Side-chain swaps in a minibinder against UPF0125 protein GL2_20610

The target is UPF0125 protein GL2_20610, from Gammaproteobacteria.

Target sequence: MTEDKMISVEVVYALPHEQRLMRLLVKQGTTAREALIRSGIPEEYPEVDPDSAKMGIFAQPFGSKGLPPAENYQLQPGDRVEVYRPLIADPKEARKQRAEKAKRLAEKKKDAEGP

Starting binder sequence: QREREYEAYIAVFPYEDDDGDIIIKGAIYLVEDDDVSFEFAIRVSKKDAEEVFEALTEYAEERFKELLER

Predicted starting complex, target first:
């Protein structure tokens, strides 16, 4: 087969309220990591690092369960590459949530049983 | 030094079957070990899929945040 063969693939980034789907036409031999970079998703969503973003296919992360890493996974026609959303345990955010939880528990203690 | 952060990724995506139903498959993957905190697969009707997708995504995030608090 020639190097000119192009395949149709998708790259999708799921947010809690929407999915950002990009359809791409890429050369045969393009990797999943290259498709992420070409999708423009890392430029639109800064939390998605083009070099290290966790990715997968059919809800299986690349680099595990027998899949090669995203850098080595050669796309197949019709593949939909999944970009996983980072859940970072930010110390500032964790402190905010603990403060909010403690406030709710204190309110419940006033209304309910106390020691 | 710095506290152990639970860096993770959430992967929740819909897949349509031949009957027009949606399989919502998802998991939370821990970056450090590349291990799965939990995973699910749920079949829903196409008309319900968007709402269930949003609900499962939020539930998974809240579940992961609860693990951070112990």
């Amino acid at each position: 087969m020639t190097e000119d063969k192009m395949i149709s693939v998708e790259v999708v980034y799921a947010l809690p309220h929407e999915q950002r789907l990009m359809r791409l036409l890429v050369k045969q031999g393009t990797t999943a990591r290259e498709a992420l970079i070409r999708s423009g998703i890392p430029e639109e969503y800064p939390e998605v690092d083009p070099d290290s973003a966790k990715m997968g296919i059919f809800a299986q992360p690349f680099g595990s369960k027998g899949l090669p890493p995203a850098e080595n996974y050669q796309l197949q026609p019709g593949d939909r590459v999944e970009v996983y959303r980072p859940l970072i345990a930010d110390p500032k955010e964790a402190r905010k949530q603990r403060a909010e939880k403690a406030k709710r528990l204190a309110e419940k203690k006033k209304d309910a049983e106390g020691p | 030094q710095r506290e152990r952060e639970y860096e993770a990724y959430i992967a929740v995506f819909p897949y349509e079957d031949d009957d027009g139903d949606i399989i919502i498959k998802g998991a939370i993957y821990l970056v450090e070990d590349d291990d799965v905190s939990f995973e699910f697969a749920i079949r829903v009707s196409k008309k319900d899929a968007e709402e269930v997708f949003e609900a499962l995504t939020e539930y998974a995030e809240e579940r992961f945040k609860e693990l951070l608090e112990r």

Every structure and every verdict on binding here comes from computation, not from measurement.

The binder's Glu69, near the end of its helix, grazes the target's Arg98. Would the binder bind better or worse after changing glutamate 69 to alanine? Neither, the prediction is similar. Alanine brushes the target's Pro91, Ala94 and Arg98, so the acid seems to contribute little. The parent sequence stays.

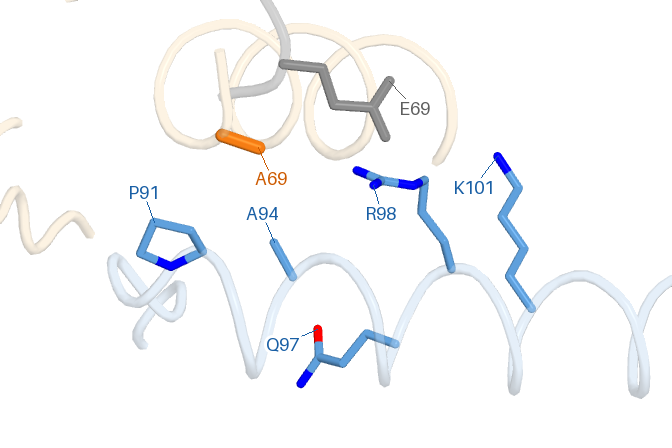
Glutamate 69 (gray) to alanine (orange), near the target's Pro91, Ala94 and Arg98 (blue). Each close-up shows one of several predicted models, with close polar atoms joined by dashes; the text counts only contacts that most of the models share.

Ala11, on the binder's first strand, rests against the target's Tyr84. What happens to binding if alanine 11 goes to glutamine? It is predicted to stay put. Glutamine meets the same ring and finds no new partner, so the swap is left behind.

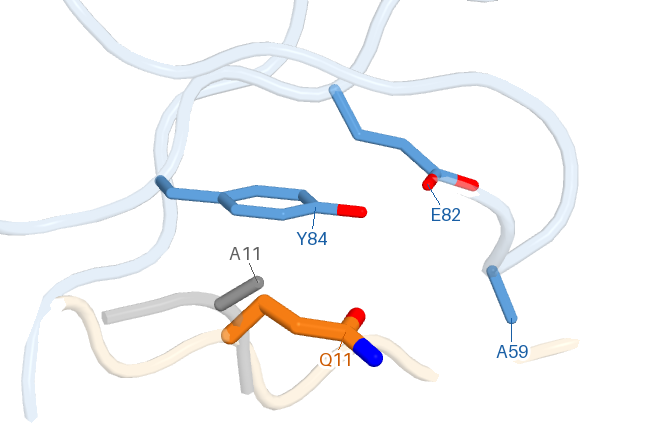
Alanine 11 to glutamine, with the target's Ala59, Glu82 and Tyr84.

The binder's Glu69 has only its faint contact with the target's Arg98. Which way, if any, does binding move with glutamate 69 to leucine? The prediction shows no real change. Leucine also just skims Arg98, apparently gaining little from being hydrophobic, and is not kept.

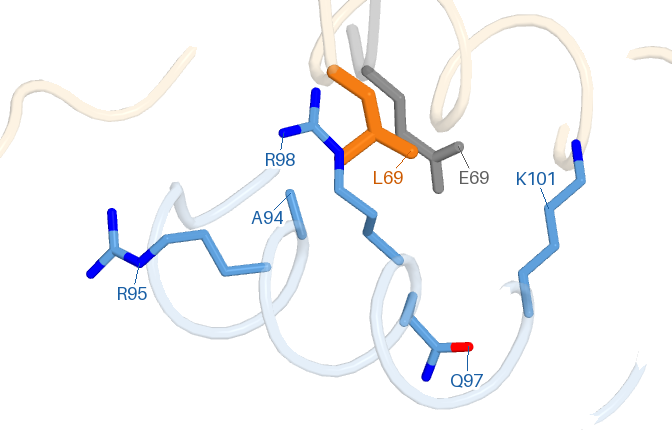
Glutamate 69 to leucine, with the target's Ala94, Arg95 and Arg98.

Glu61, in the binder's helix, forms a salt bridge with the target's Arg85 and leans on its Leu87. Does a candidate changing glutamate 61 to asparagine bind less well than the parent sequence? Yes, less well in the prediction, and it is dropped. Its position on the target is too uncertain to read contacts from, but a shorter, neutral side chain cannot supply the salt bridge, which is the likely cost.

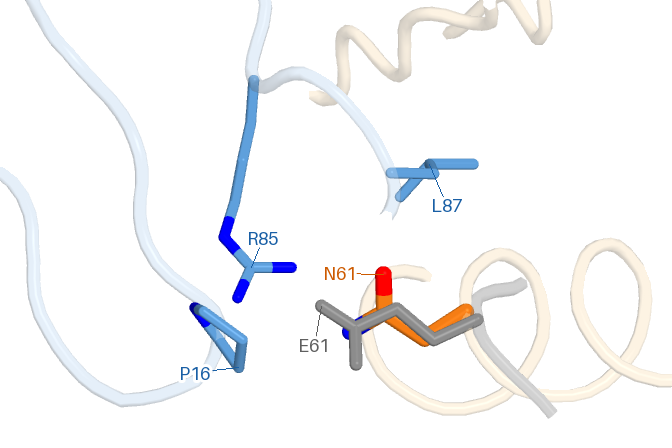
Glutamate 61 to asparagine, with the target's Pro16, Arg85 and Leu87.

The binder's helical Lys65 lightly touches the target's Gln97. Can I change lysine 65 to valine without worrying about losing binding? Yes, predicted binding holds steady. Valine grazes the target's Ala94 and Arg98 instead, trading one marginal contact for others, and the parent sequence stands.

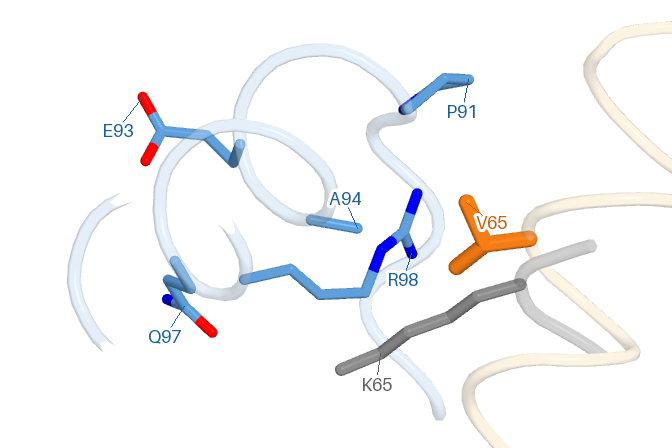
Lysine 65 to valine, with the target's Ala94, Gln97 and Arg98.

Ala8, on the binder's first strand, shares a backbone hydrogen bond with the target's Leu87. Would binding be better or worse after alanine 8 to glycine? Better, as modelled. Glycine keeps that bond, the binder's Glu7 gains its own backbone bond to Leu87, and the binder's Tyr6 now lies against the target's Pro86 and bonds to the backbone of its Glu47. Losing the methyl group may let the strand settle more closely along the target's. This becomes the parent sequence.

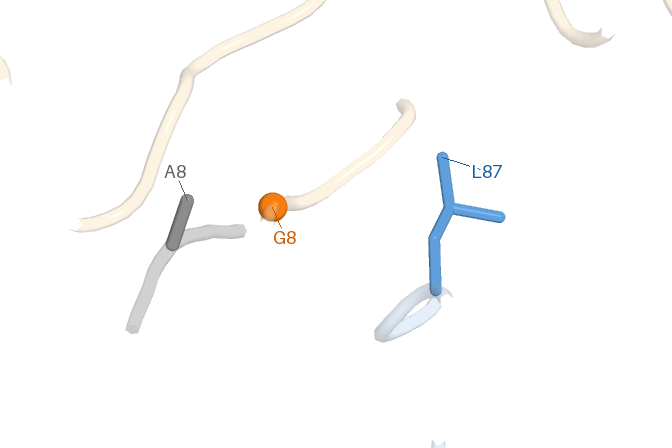
Alanine 8 to glycine, beside the target's Leu87.

Ala27, on the binder's second strand, has no lasting contact with the target. What happens to binding with alanine 27 to arginine? It is expected to go down. Arginine hydrogen-bonds to the backbone of the target's Ala59 but comes close to the target's Lys65, another positive charge. Bulk or charge may outweigh the new bond, and alanine stays.

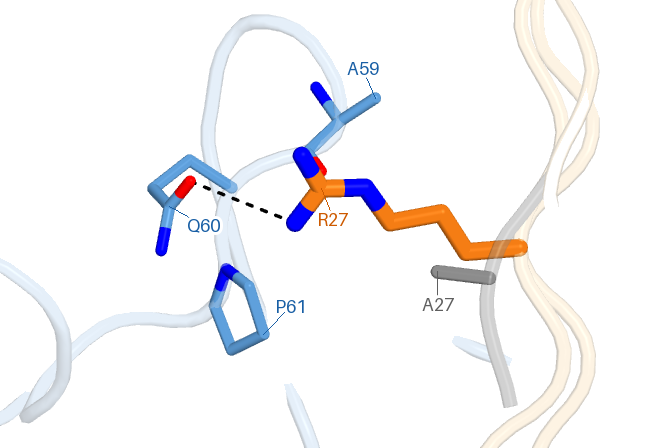
Alanine 27 to arginine, with the target's Ala59, Gln60 and Pro61.

Phe53, in the binder's helix, sits against the target's Gln19. In which direction, if any, does phenylalanine 53 to arginine move binding? Upward: predicted binding improves. Arginine keeps the Gln19 contact and hydrogen-bonds to the backbone of the target's Leu15 and Glu18, although the binder's Tyr6 loses its bond to the target's Glu47. Backbone carbonyls around this loop probably suit a long hydrogen-bond donor better than a nonpolar ring. The swap is carried forward.

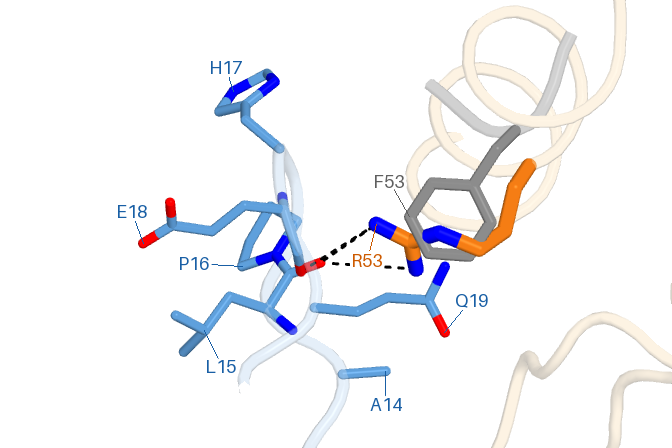
Phenylalanine 53 to arginine, with the target's Leu15, Glu18 and Gln19.

In this new parent sequence, Ala27 still makes no steady target contact. Does alanine 27 to arginine now bind less well? Yes, the prediction is weaker. Arginine again bonds to the target's Ala59 backbone, and the binder's Glu69 gains contact with the target's Arg98. However, the binder's Lys25, Tyr6 and Glu7 lose their links to the target's Ala59, Ile88 and Leu87, respectively. The large side chain may be unsettling the fit, and it is not kept.

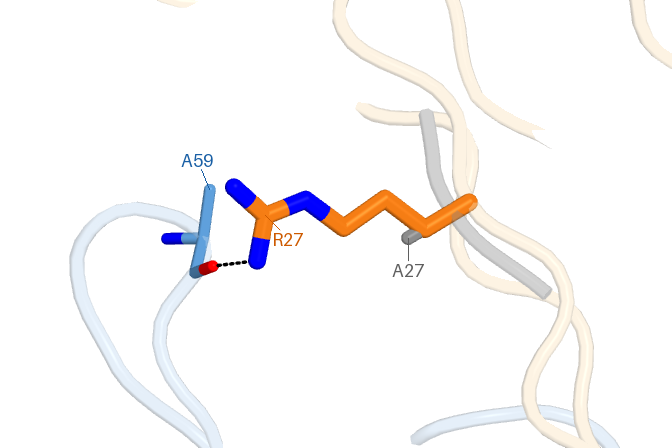
Alanine 27 to arginine, beside the target's Ala59.

The binder's Tyr6 lies against the target's Pro86 and Ile88, while its Ala27 and Glu69 touch nothing steadily. Can I combine tyrosine 6 to glycine, alanine 27 to arginine and glutamate 69 to alanine without losing binding? No, predicted binding drops, so none is kept. Gly6 makes a backbone bond with the target's Ala89, Arg27 skims the target's Pro61, Ala69 finds no partner, and the binder's Glu7 loses its bond to the target's Leu87. Arg27 is a suspect, given its results alone, but the swaps cannot be separated here.

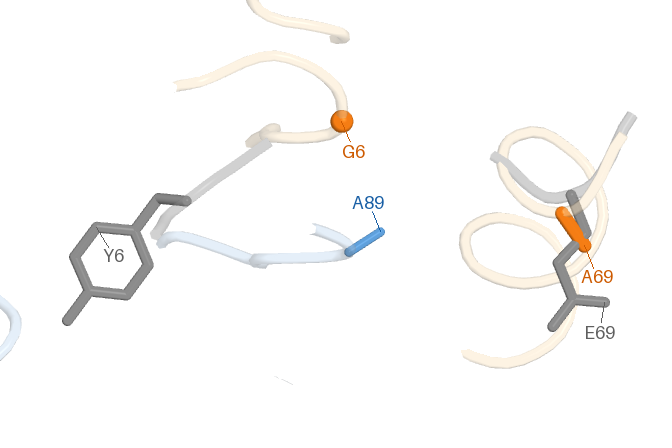
Tyrosine 6 to glycine and glutamate 69 to alanine, with the target's Ala89 and the old binder laid onto the new pose.

Leu68, late in the binder's helix, only just reaches the target's Ala89. Would binding be better or worse after leucine 68 to valine? Better, by prediction. Valine sits properly against Ala89, which suggests that a compact hydrophobic side chain fits here more snugly than a longer one. This is the new parent sequence.

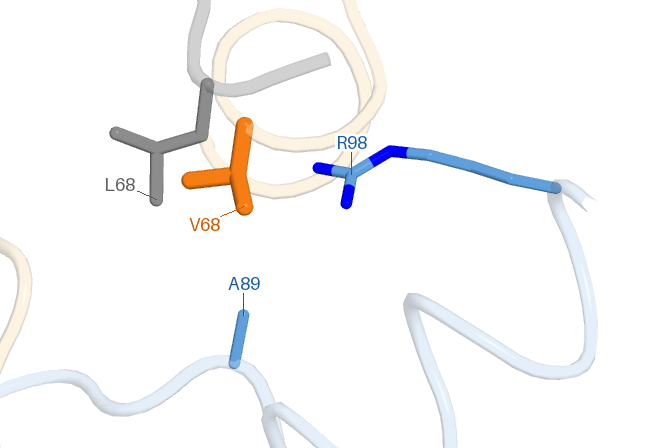
Leucine 68 to valine, with the target's Ala89 and Arg98.

Along the binder's first strand, Gly8 pairs with the backbone of the target's Leu87, and Tyr9 covers the target's Lys54, Tyr84 and Pro86. The binder's Tyr15 contacts the target's Phe58 and hydrogen-bonds to its Glu82 and Ala59 backbone. What happens with glycine 8 to valine, tyrosine 9 to aspartate and tyrosine 15 to isoleucine? Predicted binding falls sharply, and the candidate is discarded. No reliable bound arrangement emerges. Crowding at position 8, the lost rings and the lost Tyr15 hydroxyl could each contribute.

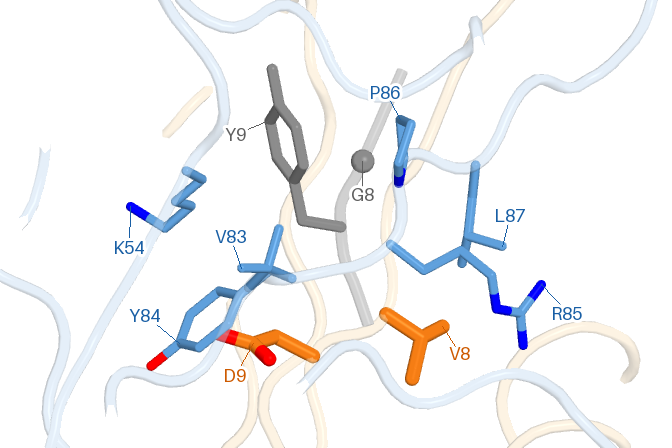
Tyrosine 9 to aspartate and glycine 8 to valine, laid onto the earlier design's pose, with the target's Lys54, Tyr84, Pro86 and Leu87.

With Val68 in place, the binder's Ala27 remains without a steady partner. Which way, if any, does alanine 27 to arginine move binding here? Downward: modelled binding deteriorates, and alanine stays. The bond to the target's Ala59 backbone returns, and the binder's Glu7 gains contact with the target's Ala89. These contacts do not explain the decline, but a new hydrogen bond evidently need not help.

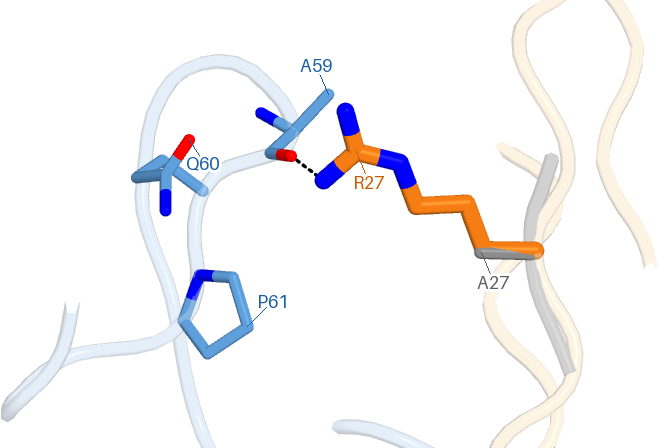
Alanine 27 to arginine, with the target's Ala59, Gln60 and Pro61.

The binder's Glu69 now brushes the target's Gln97 and Arg98. Does glutamate 69 to alanine bind less well than the parent sequence? No, about as well in the prediction. Alanine nestles against the target's Ala94 and Arg95, and its backbone bonds to Arg98. The binder's Glu5 also meets the target's Ile88, and its Tyr6 and Val68 meet the target's Pro91. These extra contacts at the rim seem to add little, and the swap is not kept.

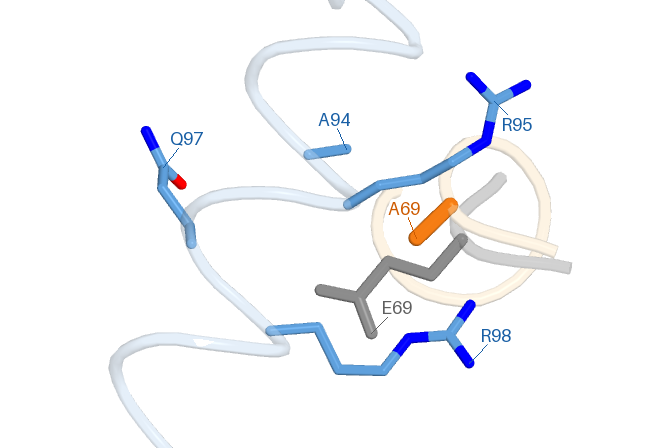
Glutamate 69 to alanine, with the target's Ala94, Arg95 and Arg98.

The binder's Tyr6 lies against the target's Glu47 and Pro86 and bonds to the Glu47 backbone. Can I change tyrosine 6 to glutamate without losing binding? No, binding is expected to drop, so tyrosine stays. Glu6 makes a backbone bond with the target's Ala89, and the binder's Glu3, Glu5 and Glu69 gain contacts with the target's Arg95 (a salt bridge), Ile88 and Ala94, respectively. These gains leave the result unexplained, though an acid may be unwelcome where the ring lay beside the acidic Glu47.

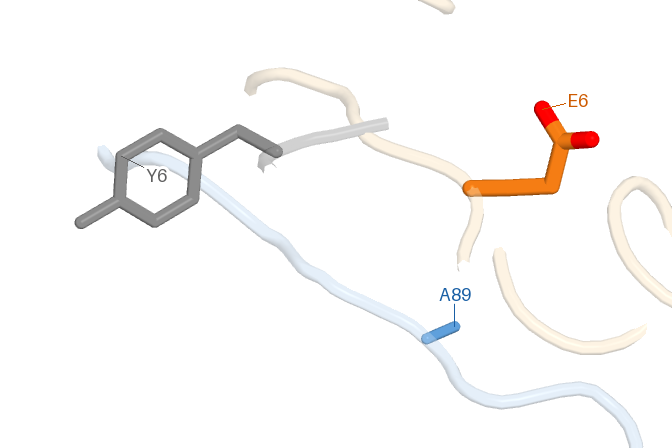
Tyrosine 6 to glutamate, with the target's Ala89 and the old binder laid onto the new pose.

Arg70, the binder's last residue, makes no lasting target contact. Would binding be better or worse after arginine 70 to glutamine? Neither, it is predicted to be similar. Glutamine finds no partner either, and the parent sequence is unchanged.

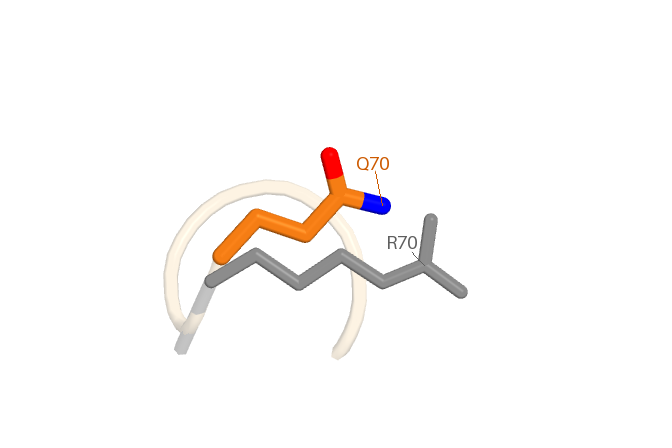
Arginine 70 to glutamine, with the old binder laid onto the new pose and no target residue close enough to draw.

The binder's Glu7 pairs with the backbone of the target's Leu87, its Tyr9 covers the target's Lys54, Tyr84 and Pro86, and its second-strand Lys25 rests on the target's Ala59. What happens with glutamate 7 to aspartate, tyrosine 9 to valine and lysine 25 to aspartate? Predicted binding goes down, and all are dropped. Asp7 keeps the pairing and adds a bond to the target's Ala89 backbone, Asp25 still meets Ala59, and Val9 trades Pro86 for the target's Arg85. The binder's Tyr15 and Tyr29 gain contacts, but its Glu61 slips off the target's Leu87. The missing ring is a plausible cause, though it is not tested alone.

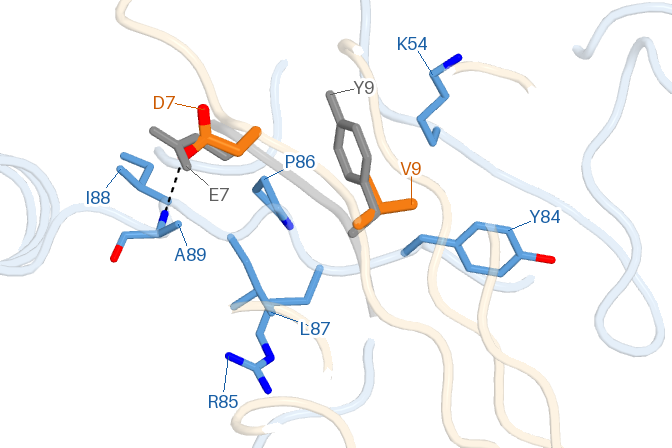
Tyrosine 9 to valine and glutamate 7 to aspartate, with the target's Lys54, Tyr84, Arg85, Leu87 and Ala89.

The binder's Tyr6 still contacts the target's Glu47 and Pro86, while its loop residues Asp19 and Arg70 have no steady partners. Which way, if any, does binding move with tyrosine 6 to glycine, aspartate 19 to asparagine and arginine 70 to glutamine? Upward in the prediction, making this the parent sequence. Gly6 forms a backbone bond with the target's Ala89, Asn19 touches nothing steadily, and Gln70 grazes the target's Arg95. The binder's Glu5, Val68 and Glu69 gain contacts with the target's Ile88, Pro91 and Arg95, respectively. The Ala89 bond also appears in candidates that fare worse, and Gln70 alone changes little, so the credit belongs to the combination.

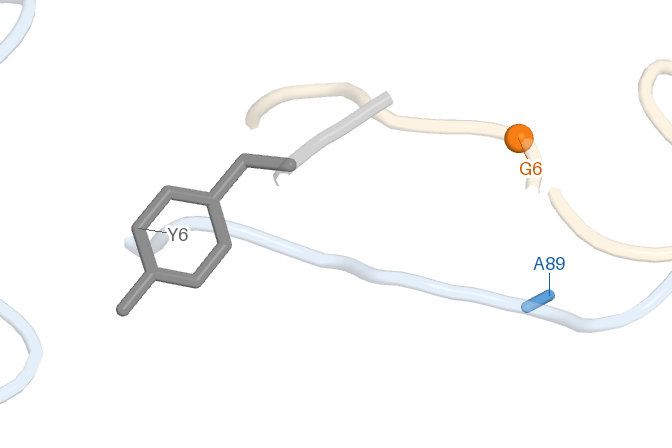
Tyrosine 6 to glycine, with the target's Ala89 and the old binder laid onto the new pose.

The binder's Glu61 retains its salt bridge to the target's Arg85 and its contact with Leu87. Does glutamate 61 to lysine bind less well than the parent sequence? Yes, far less well as computed, and it is rejected. Lysine puts a positive charge beside Arg85. The binder's Glu7 gains the target's Ile88, but its Glu5 loses that contact and its Glu69 lets go of the target's Arg95. Attraction has probably become repulsion, which fits the milder loss with neutral asparagine.

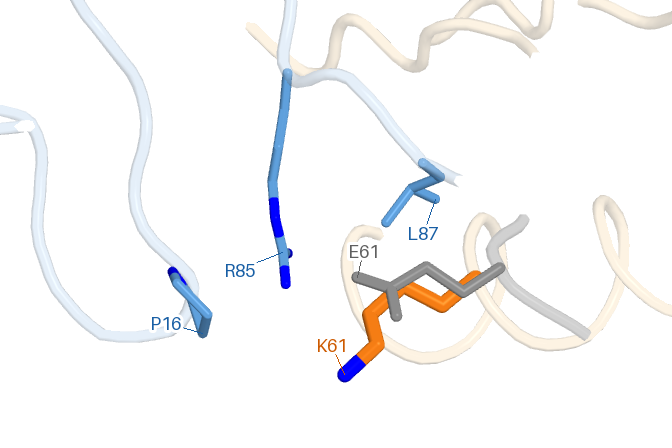
Glutamate 61 to lysine, with the target's Pro16, Arg85 and Leu87.

The best design overall carries Gly6, Gly8, Asn19, Arg53, Val68 and Gln70. It is predicted to bind far better than the start, with a confidently modelled interface.

Final binder sequence: QREREGEGYIAVFPYEDDNGDIIIKGAIYLVEDDDVSFEFAIRVSKKDAEEVREALTEYAEERFKELVEQ

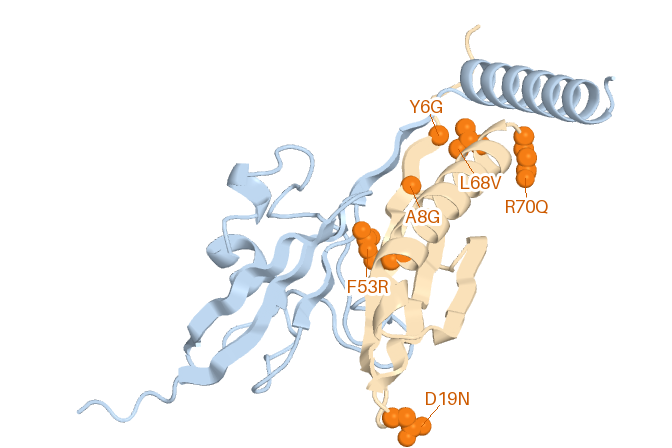
The final complex, with the target pale blue, the binder pale orange and the side chains that differ from the start as orange spheres.

So what does this target want? The predictions favor a binder strand running along the target's Arg85, Leu87 and Ala89, held by backbone bonds from binder positions 10, 8 and 6. Glycine is preferred to alanine at 8, while glycine at 6 helps only as part of one combination. The binder's Tyr9, Phe13 and Tyr15 spread rings over the target's surface around Tyr84, Glu82 and Phe58. Candidates replacing the tyrosines fare worse, though always alongside other swaps.

On the binder's helix, the predictions favor an acid at 61 facing the target's Arg85, arginine at 53 to bond with the backbone of the target's Leu15 and Glu18, and a compact hydrophobic residue at 68 against its Ala89. Binder positions 11, 65, 69 and 70 tolerate the swaps tried. The predictions disfavor arginine at 27, glutamate at 6 and loss of the negative charge at 61, above all its replacement by a positive one.